The target is a gamma-butyrobetaine hydroxylase-like N-terminal domain-containing protein from Planctomycetota.

Target sequence: MNTNTPKVITKSDPARISIAWADGQSSSYSAAELRRICPCAHCVDELTGRKLLDPKTVPQDLLHRQVRLVGRYALRIEFSDGHQTGLYQFDFLRSHAPVDSAPTSGGTSQDQ

Starting minibinder sequence: GPEDRYHAGNFFNGPGLDAILKKAASRRQIRSLMRAVARMPREERDAMLRAFEEHARDPRYRRRVRIARREFDAALAEAAQ

Structure prediction before any mutation:
């Protein structure tokens, strides 16, 4: 509950979103990373959990176009490919934070 | 600039039910969101209840409002245990 509470969310770079968490940790995500893990019903089959989105179709240079708060519990993100159905709970964002924040160094690992 | 950041004191701008109802959120996502709201302070829970009242008669969202309200009621019952 308290460790996954954001204090500051930075979206000034259209290719990235950064979150400083209340527990002092920080996370940084590329827009392409976020698009590839989108949990919406268009990207993940609601009944089976199977990934419907082929992540290879997401360009590496994808941008976010709109980032908006949903209550105190999620972000809504619209991307430069027109995809706008992603709701990203802060618990989800924290659990999917890259260990290495550099945009290209850990971009292939999605096991967690 | 400041418009490129959200700060903790500026986070609450309503319960976000409109965004939830318009998104292609899965049933699993709706349940997870409602559990998160049920654990919020009373002000936020009450704001969600008011949002349900406001959307109760909107035919565009009738099915999704029912799904979300059922999940919220279940989450409140869980939190009361």
């Amino acid at each position: 509950m308290n460790t996954n509470t954001p204090k500051v969310i930075t979206k000034s770079d259209p290719a990235r979103i950064s979150i400083a968490w209340a527990d002092g940790q920080s996370s940084s995500y590329s827009a392409a990373e976020l698009r590839r893990i989108c949990p919406c019903a268009h990207c993940v089959d609601e009944l089976t959990g199977r990934k419907l989105l082929d992540p290879k179709t997401v360009p590496q240079d994808l941008l976010h176009r709109q980032v908006r708060l949903v209550g105190r519990y999620a972000l809504r993100i619209e991307f430069s490919d027109g995809h706008q159905t992603g709701l990203y709970q802060f618990d989800f964002l924290r659990s999917h934070a890259p260990v290495d924040s550099a945009p290209t160094s850990g971009g292939t690992s999605q096991d967690q | 600039g400041p418009e490129d950041r959200y700060h903790a004191g500026n986070f609450f701008n309503g319960p976000g039910l409109d965004a939830i109802l318009k998104k292609a959120a899965s049933r699993r996502q709706i349940r997870s969101l409602m559990r998160a709201v049920a654990r919020m302070p009373r002000e936020e829970r009450d704001a969600m209840l008011r949002a349900f009242e406001e959307h109760a008669r909107d035919p565009r969202y009738r099915r999704r409002v029912r799904i979300a309200r059922r999940e919220f009621d279940a989450a409140l019952a869980e939190a009361a245990q």

All structures and binding outcomes here are computed predictions, not laboratory measurements.

## Round 1: A36V

Per the model, A36V probably does not alter affinity for the target. In the binder's second helix, A36 only grazes target Y73 and Q89. The larger valine rests against Y73, while binder M40 meets target R72 and binder R28 gains a hydrogen bond to the backbone of target E46. These extra contacts bring no clear benefit, so the starting design remains the running best.

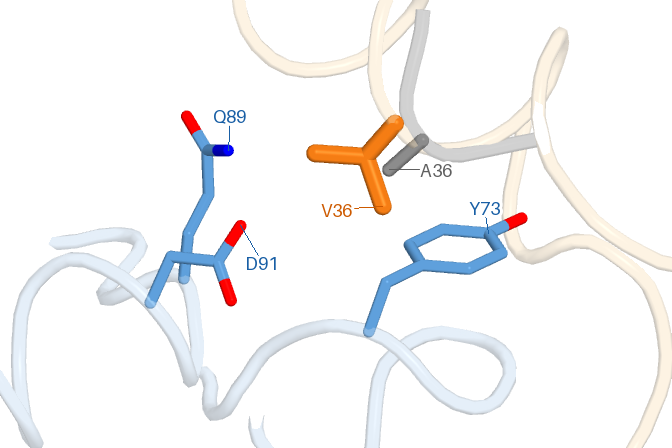
A36V beside target Y73, Q89 and D91, with the old side chain in gray, the new one in orange and target residues in blue. Only one of the repeated predictions is pictured each time, with dashes for its possible hydrogen bonds; the discussion ignores those that don't recur across predictions.

## Round 2: R27K

With R27K, the predicted association of the binder with the target seems to hold. This second-helix position hydrogen-bonds to target E46 through its backbone, which lysine does just as arginine does, with the same charge. Elsewhere, binder N13 gains a hydrogen bond to the backbone of target L69, and binder Q29 loses contact with target P39. The edit is not kept.

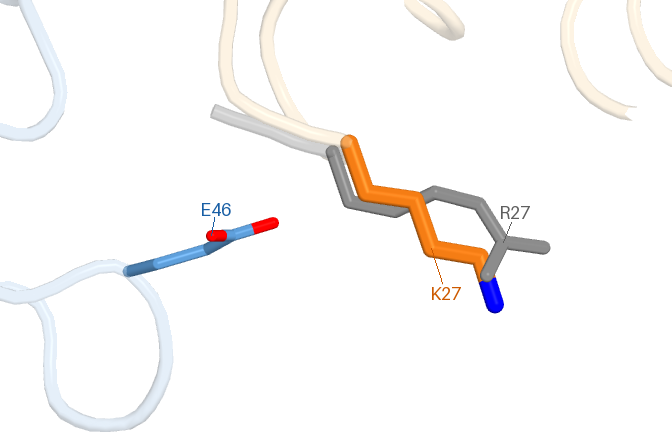
R27K shown with target E46.

## Round 3: K23S

The modelled grip of the K23S variant on the target tightens greatly. Binder K23, in the loop between the first two helices, lies against target R76, T85 and L87 and hydrogen-bonds to the backbone of Q84, but it puts a positive charge next to the positive R76.

Serine keeps only the L87 contact. Its binder neighbor A24 gains packing against target C40 and a backbone hydrogen bond with target T85, although binder R27 loses its bond to target E46. Removing a long, like-charged side chain plausibly lets the loop seat better. K23S is carried forward.

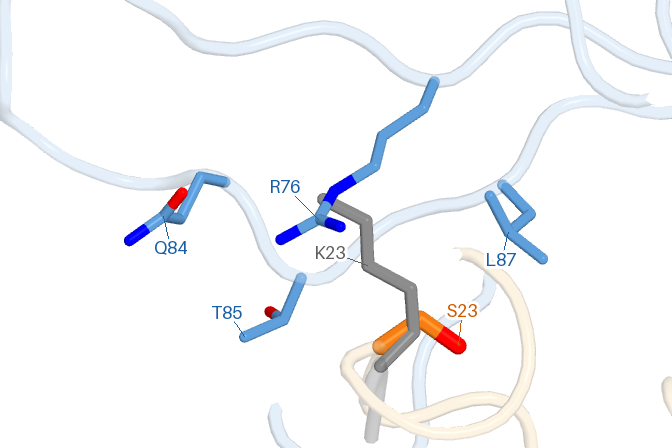
K23S among target R76, Q84, T85 and L87.

## Round 4: Y6Q

The Y6Q variant's predicted affinity probably stays level with the running best. On the binder's strand, Y6 pairs backbone to backbone with target I9, lies against I9, K11 and L69, and hydrogen-bonds to the backbone of V67. Glutamine retains only the backbone pairing, and binder D4 loses contact with target S12. This tolerance suggests that the pairing matters more than the ring. Y6 stays.

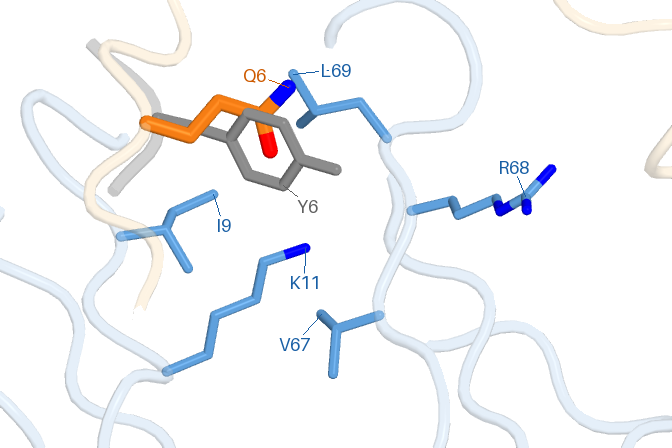
Y6Q with target I9, K11, V67, R68 and L69.

## Round 5: A24E

The binder bearing A24E is predicted to engage the target less tightly than the running best does. Binder loop residue A24 nestles against target C40, H42 and T85, making backbone hydrogen bonds with A41 and T85. Glutamate gives up the C40 contact and the T85 bond, both of which arrived with K23S. The site appears to have little room for a long, charged side chain, and the edit is dropped.

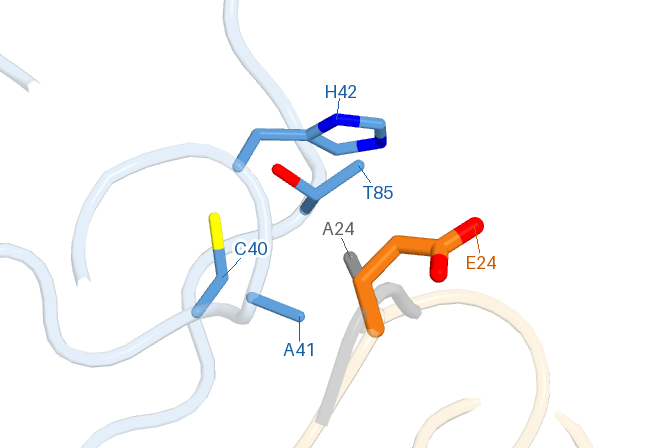
A24E next to target C40, A41, H42 and T85.

## Round 6: F12M

According to the model, F12M probably leaves affinity unchanged. Phenylalanine in this binder loop leans on target R72, and methionine does the same. Either nonpolar side chain can presumably cover the hydrocarbon stem of the arginine, so an aromatic ring seems unnecessary. The running best keeps F12.

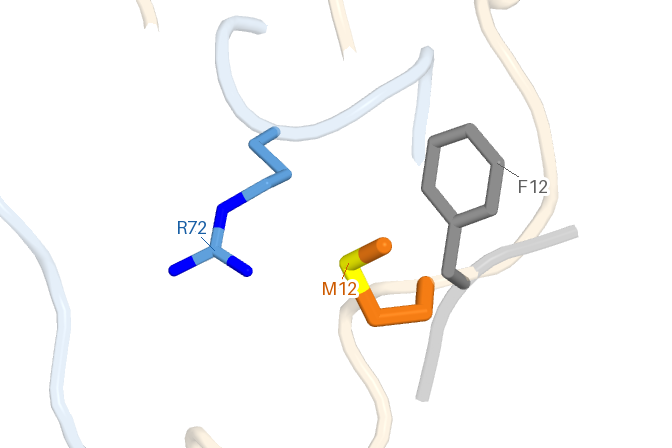
F12M alongside target R72.

## Round 7: A19E

With A19E, the computed association with the target seems to improve. In the binder's first helix, A19 touches only target V70. Glutamate preserves that contact, reaches target R68 and forms a salt bridge with target R76. Binder Y6 also picks up target V67, while binder K22 now sits near the like charge of R76.

An acid beside these target arginines is the likely source of the gain. Unlike glutamate at binder position 24, this one finds an oppositely charged partner. A19E joins K23S in the running best.

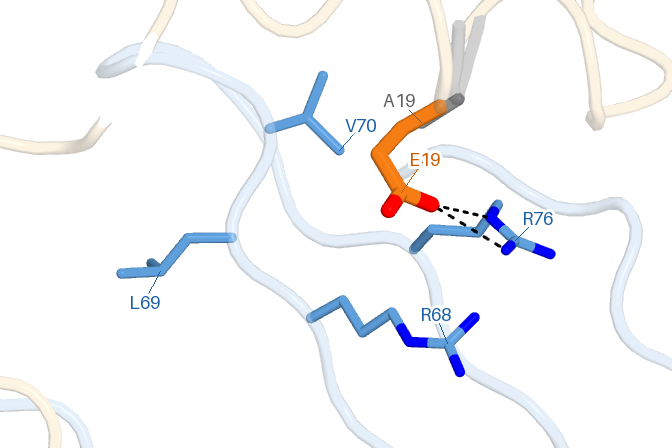
A19E with target R68, L69, V70 and R76.

## Round 8: K22A

The predicted grip of the K22A variant neither tightens nor loosens. Binder K22, in the first helix, lies against target R76 despite their shared charge. Alanine removes that repulsion and hydrogen-bonds to R76 through its backbone. Binder E19 gains packing against the same arginine, while binder Y6 loses its packing with target V67. The changes may offset one another, so removing a like charge need not help. The edit is set aside.

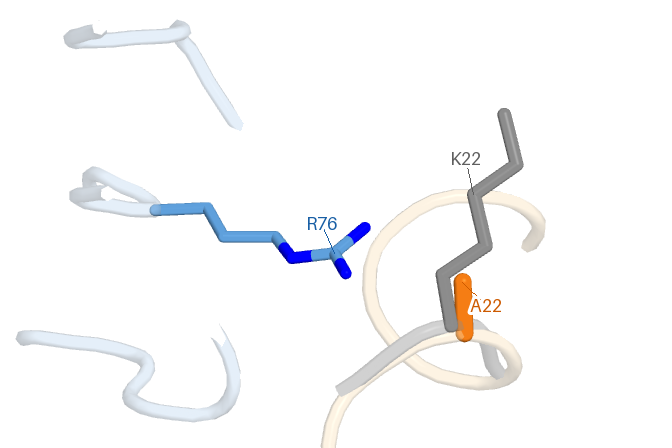
K22A beside target R76.

## Round 9: R27H

The R27H variant's computed affinity probably stays even with the running best. By now binder R27 only brushes target E46, and histidine does no more. Binder I20 trades target V70 for Y73, and binder Y6 stops packing against target V67. With lysine also tolerated, the side chain at binder position 27 seems to contribute little. R27 remains.

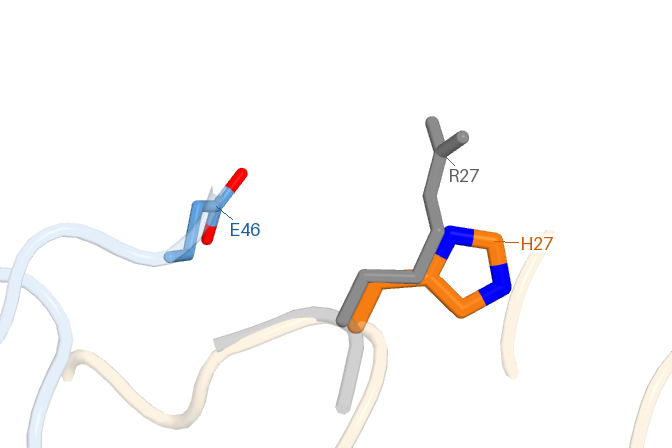
R27H near target E46.

## Round 10: F11L

The binder bearing F11L is expected to engage the target about as tightly as the running best does. In the running best's model, binder loop residue F11 makes only glancing contact with target R72, whereas leucine settles against target L69. Phenylalanine also reaches L69 in the starting design, so either hydrophobic residue may be able to serve this patch. The edit is not adopted.

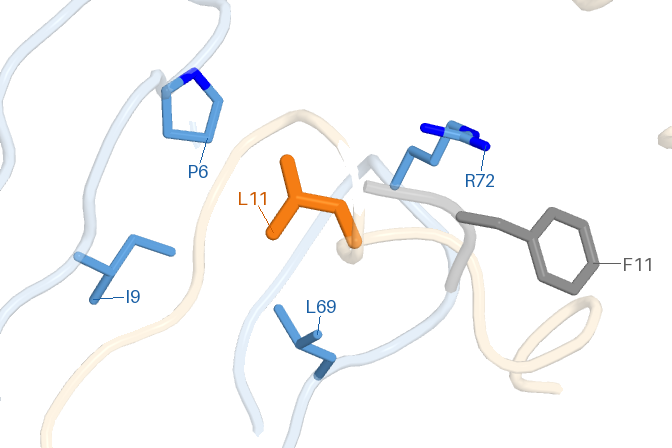
F11L with target P6, I9, L69 and R72, the old binder overlaid on the new pose.

## Round 11: M40D

Per the model, M40D probably boosts affinity for the target. In the loop after the binder's second helix, M40 simply rests on target Y73. Aspartate contacts both target R72 and Y73, forming a salt bridge with the first and a hydrogen bond with the second. Binder A25 and A36 gain contacts with target L87 and Y73 respectively, while binder P15 loses its backbone bond to Y73.

A carboxylate can complement both an arginine's charge and a tyrosine's hydroxyl, which likely explains its advantage over methionine. M40D is carried forward with K23S and A19E.

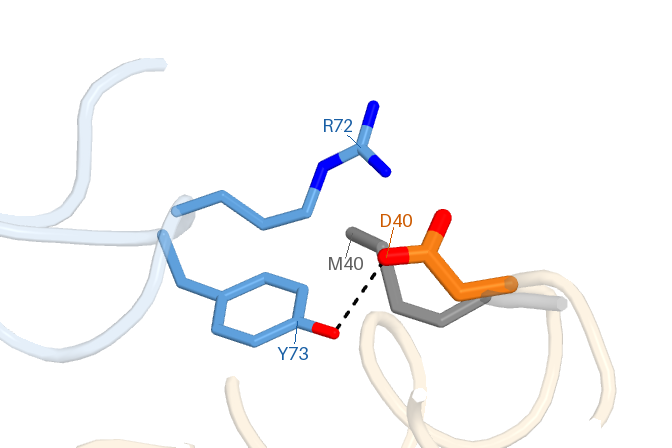
M40D beside target R72 and Y73.

## Round 12: A24G

With A24G, the modelled association seems to hold. Glycine sheds alanine's packing against target C40, H42 and T85 but keeps the backbone hydrogen bonds with A41 and T85, and packing elsewhere shows both gains and losses. Since glutamate loses the T85 bond and fares worse, the backbone bonds of this binder loop appear more important than its methyl group. A24 is retained.

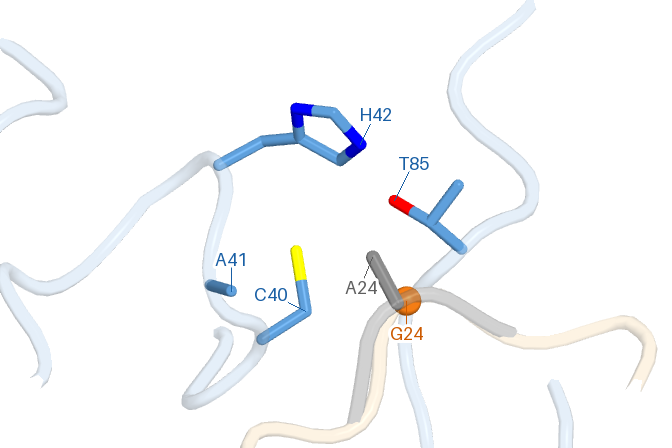
A24G among target C40, A41, H42 and T85.

## Round 13: S23H

The predicted grip of the S23H variant loosens sharply. Histidine exchanges serine's contact with target L87 for packing and a hydrogen bond with target R76. Binder I20 also loses L87 and binder R5 loses target T10. Neither a new backbone bond from binder R28 to target E46 nor the separation of binder K22 from R76 makes up the difference.

Histidine is mostly neutral, yet like lysine it fares far worse than serine. This points to bulk, and not charge alone, as the likely problem in this loop. S23 stays.

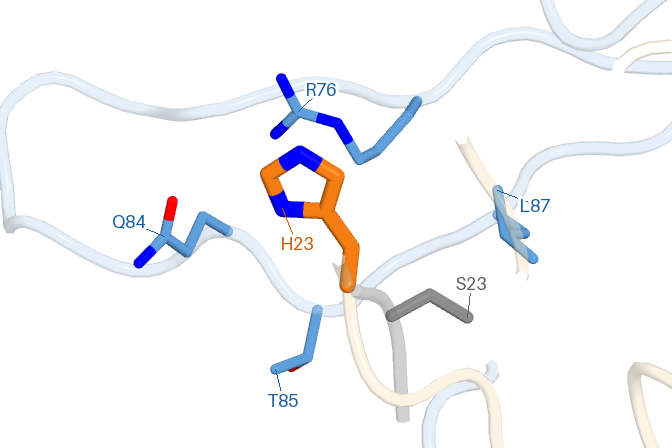
S23H with target R76, Q84, T85 and L87.

## Round 14: D40Y

The D40Y variant's predicted affinity probably sinks below the running best. Tyrosine still lies against target R72 and Y73, but the salt bridge and hydrogen bond disappear. The accompanying changes at binder P15, A25 and A36 seen with M40D also reverse. Both tyrosine and methionine offer packing and trail aspartate, supporting the inference that this site rewards polar, charge-matched contacts. D40 is kept.

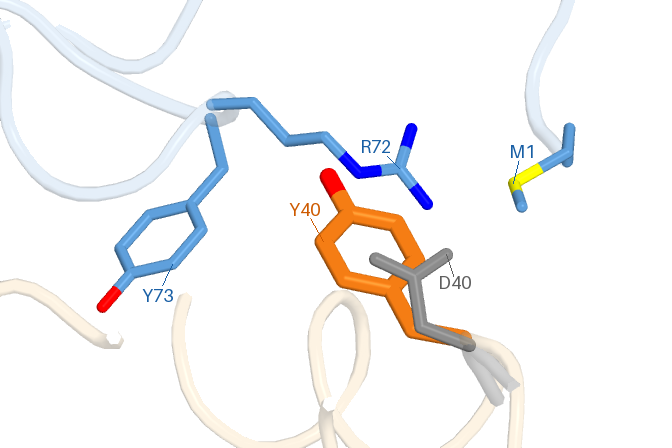
D40Y shown with target M1, R72 and Y73.

## Round 15: Y6F

In the model, the binder bearing Y6F engages the target about as tightly as the running best does. Without the hydroxyl, the hydrogen bond to the backbone of target V67 is lost. The ring packs against V67 as well as target I9, K11 and L69, and the backbone pairing with I9 persists. As with glutamine, that pairing seems sufficient. The edit is not carried forward.

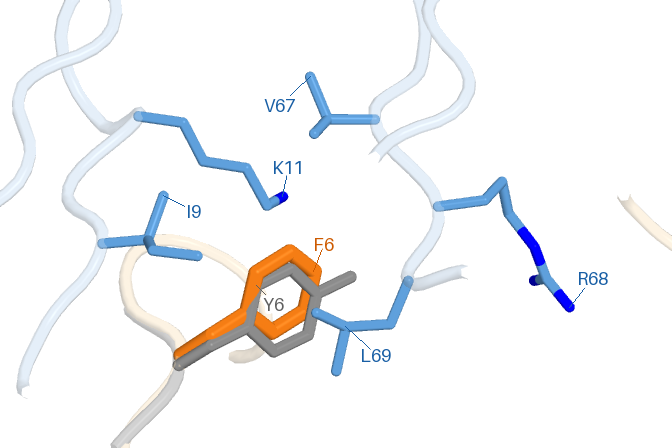
Y6F alongside target I9, K11, V67, R68 and L69.

## Round 16: S32H

By the model's estimate, S32H probably does not change affinity. In the binder's second helix, S32 hydrogen-bonds to target Q89. Histidine instead touches target Q89 and D91 and hydrogen-bonds to D91. One polar partner replaces another in what looks like an even trade, so S32 remains.

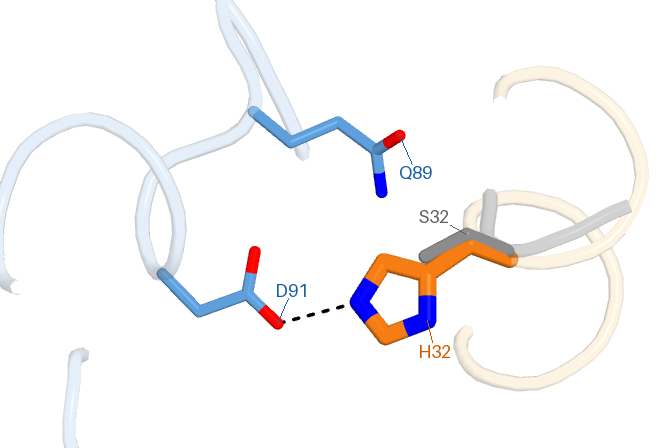
S32H next to target Q89 and D91.

## What the predictions favor

The best design overall carries A19E, K23S and M40D. It is predicted to bind far better than the starting design, and its interface is modelled with confidence.

Final sequence: GPEDRYHAGNFFNGPGLDEILKSAASRRQIRSLMRAVARDPREERDAMLRAFEEHARDPRYRRRVRIARREFDAALAEAAQ

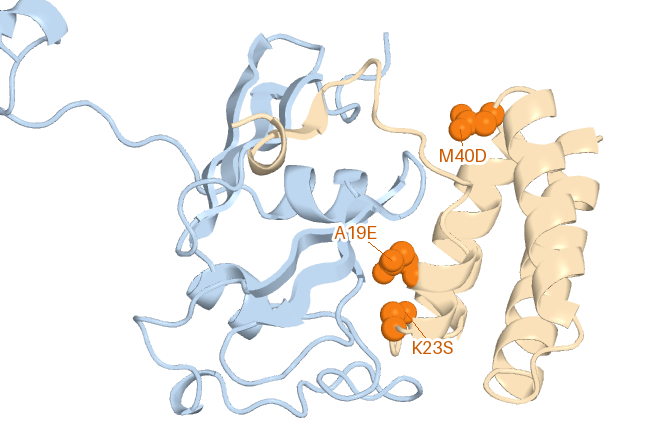
The final complex, with the target in pale blue, the binder in pale orange and the side chains changed by A19E, K23S and M40D as orange spheres.

The predictions favor a compact binder loop against target C40, A41, H42, T85 and L87. Serine at binder position 23 gives the largest gain, and alanine or glycine at 24 preserves the backbone hydrogen bonds. They also favor acids facing target arginines: glutamate at binder position 19 for R76, and aspartate at 40 for R72 and the adjacent Y73.

Around these positions, the binder's backbone at 4, 6 and 8 pairs with target K11, I9 and K7, while nonpolar binder I20, L33 and V37 together cover target V70, Y73 and L87. The substitutions tried at binder positions 6, 11, 12, 22, 27, 32 and 36 make little predicted difference, even when they add contacts. The choices to avoid in the binder, by these predictions, are bulky lysine or histidine at 23, glutamate at 24, and side chains at 40 that supply packing without the salt bridge.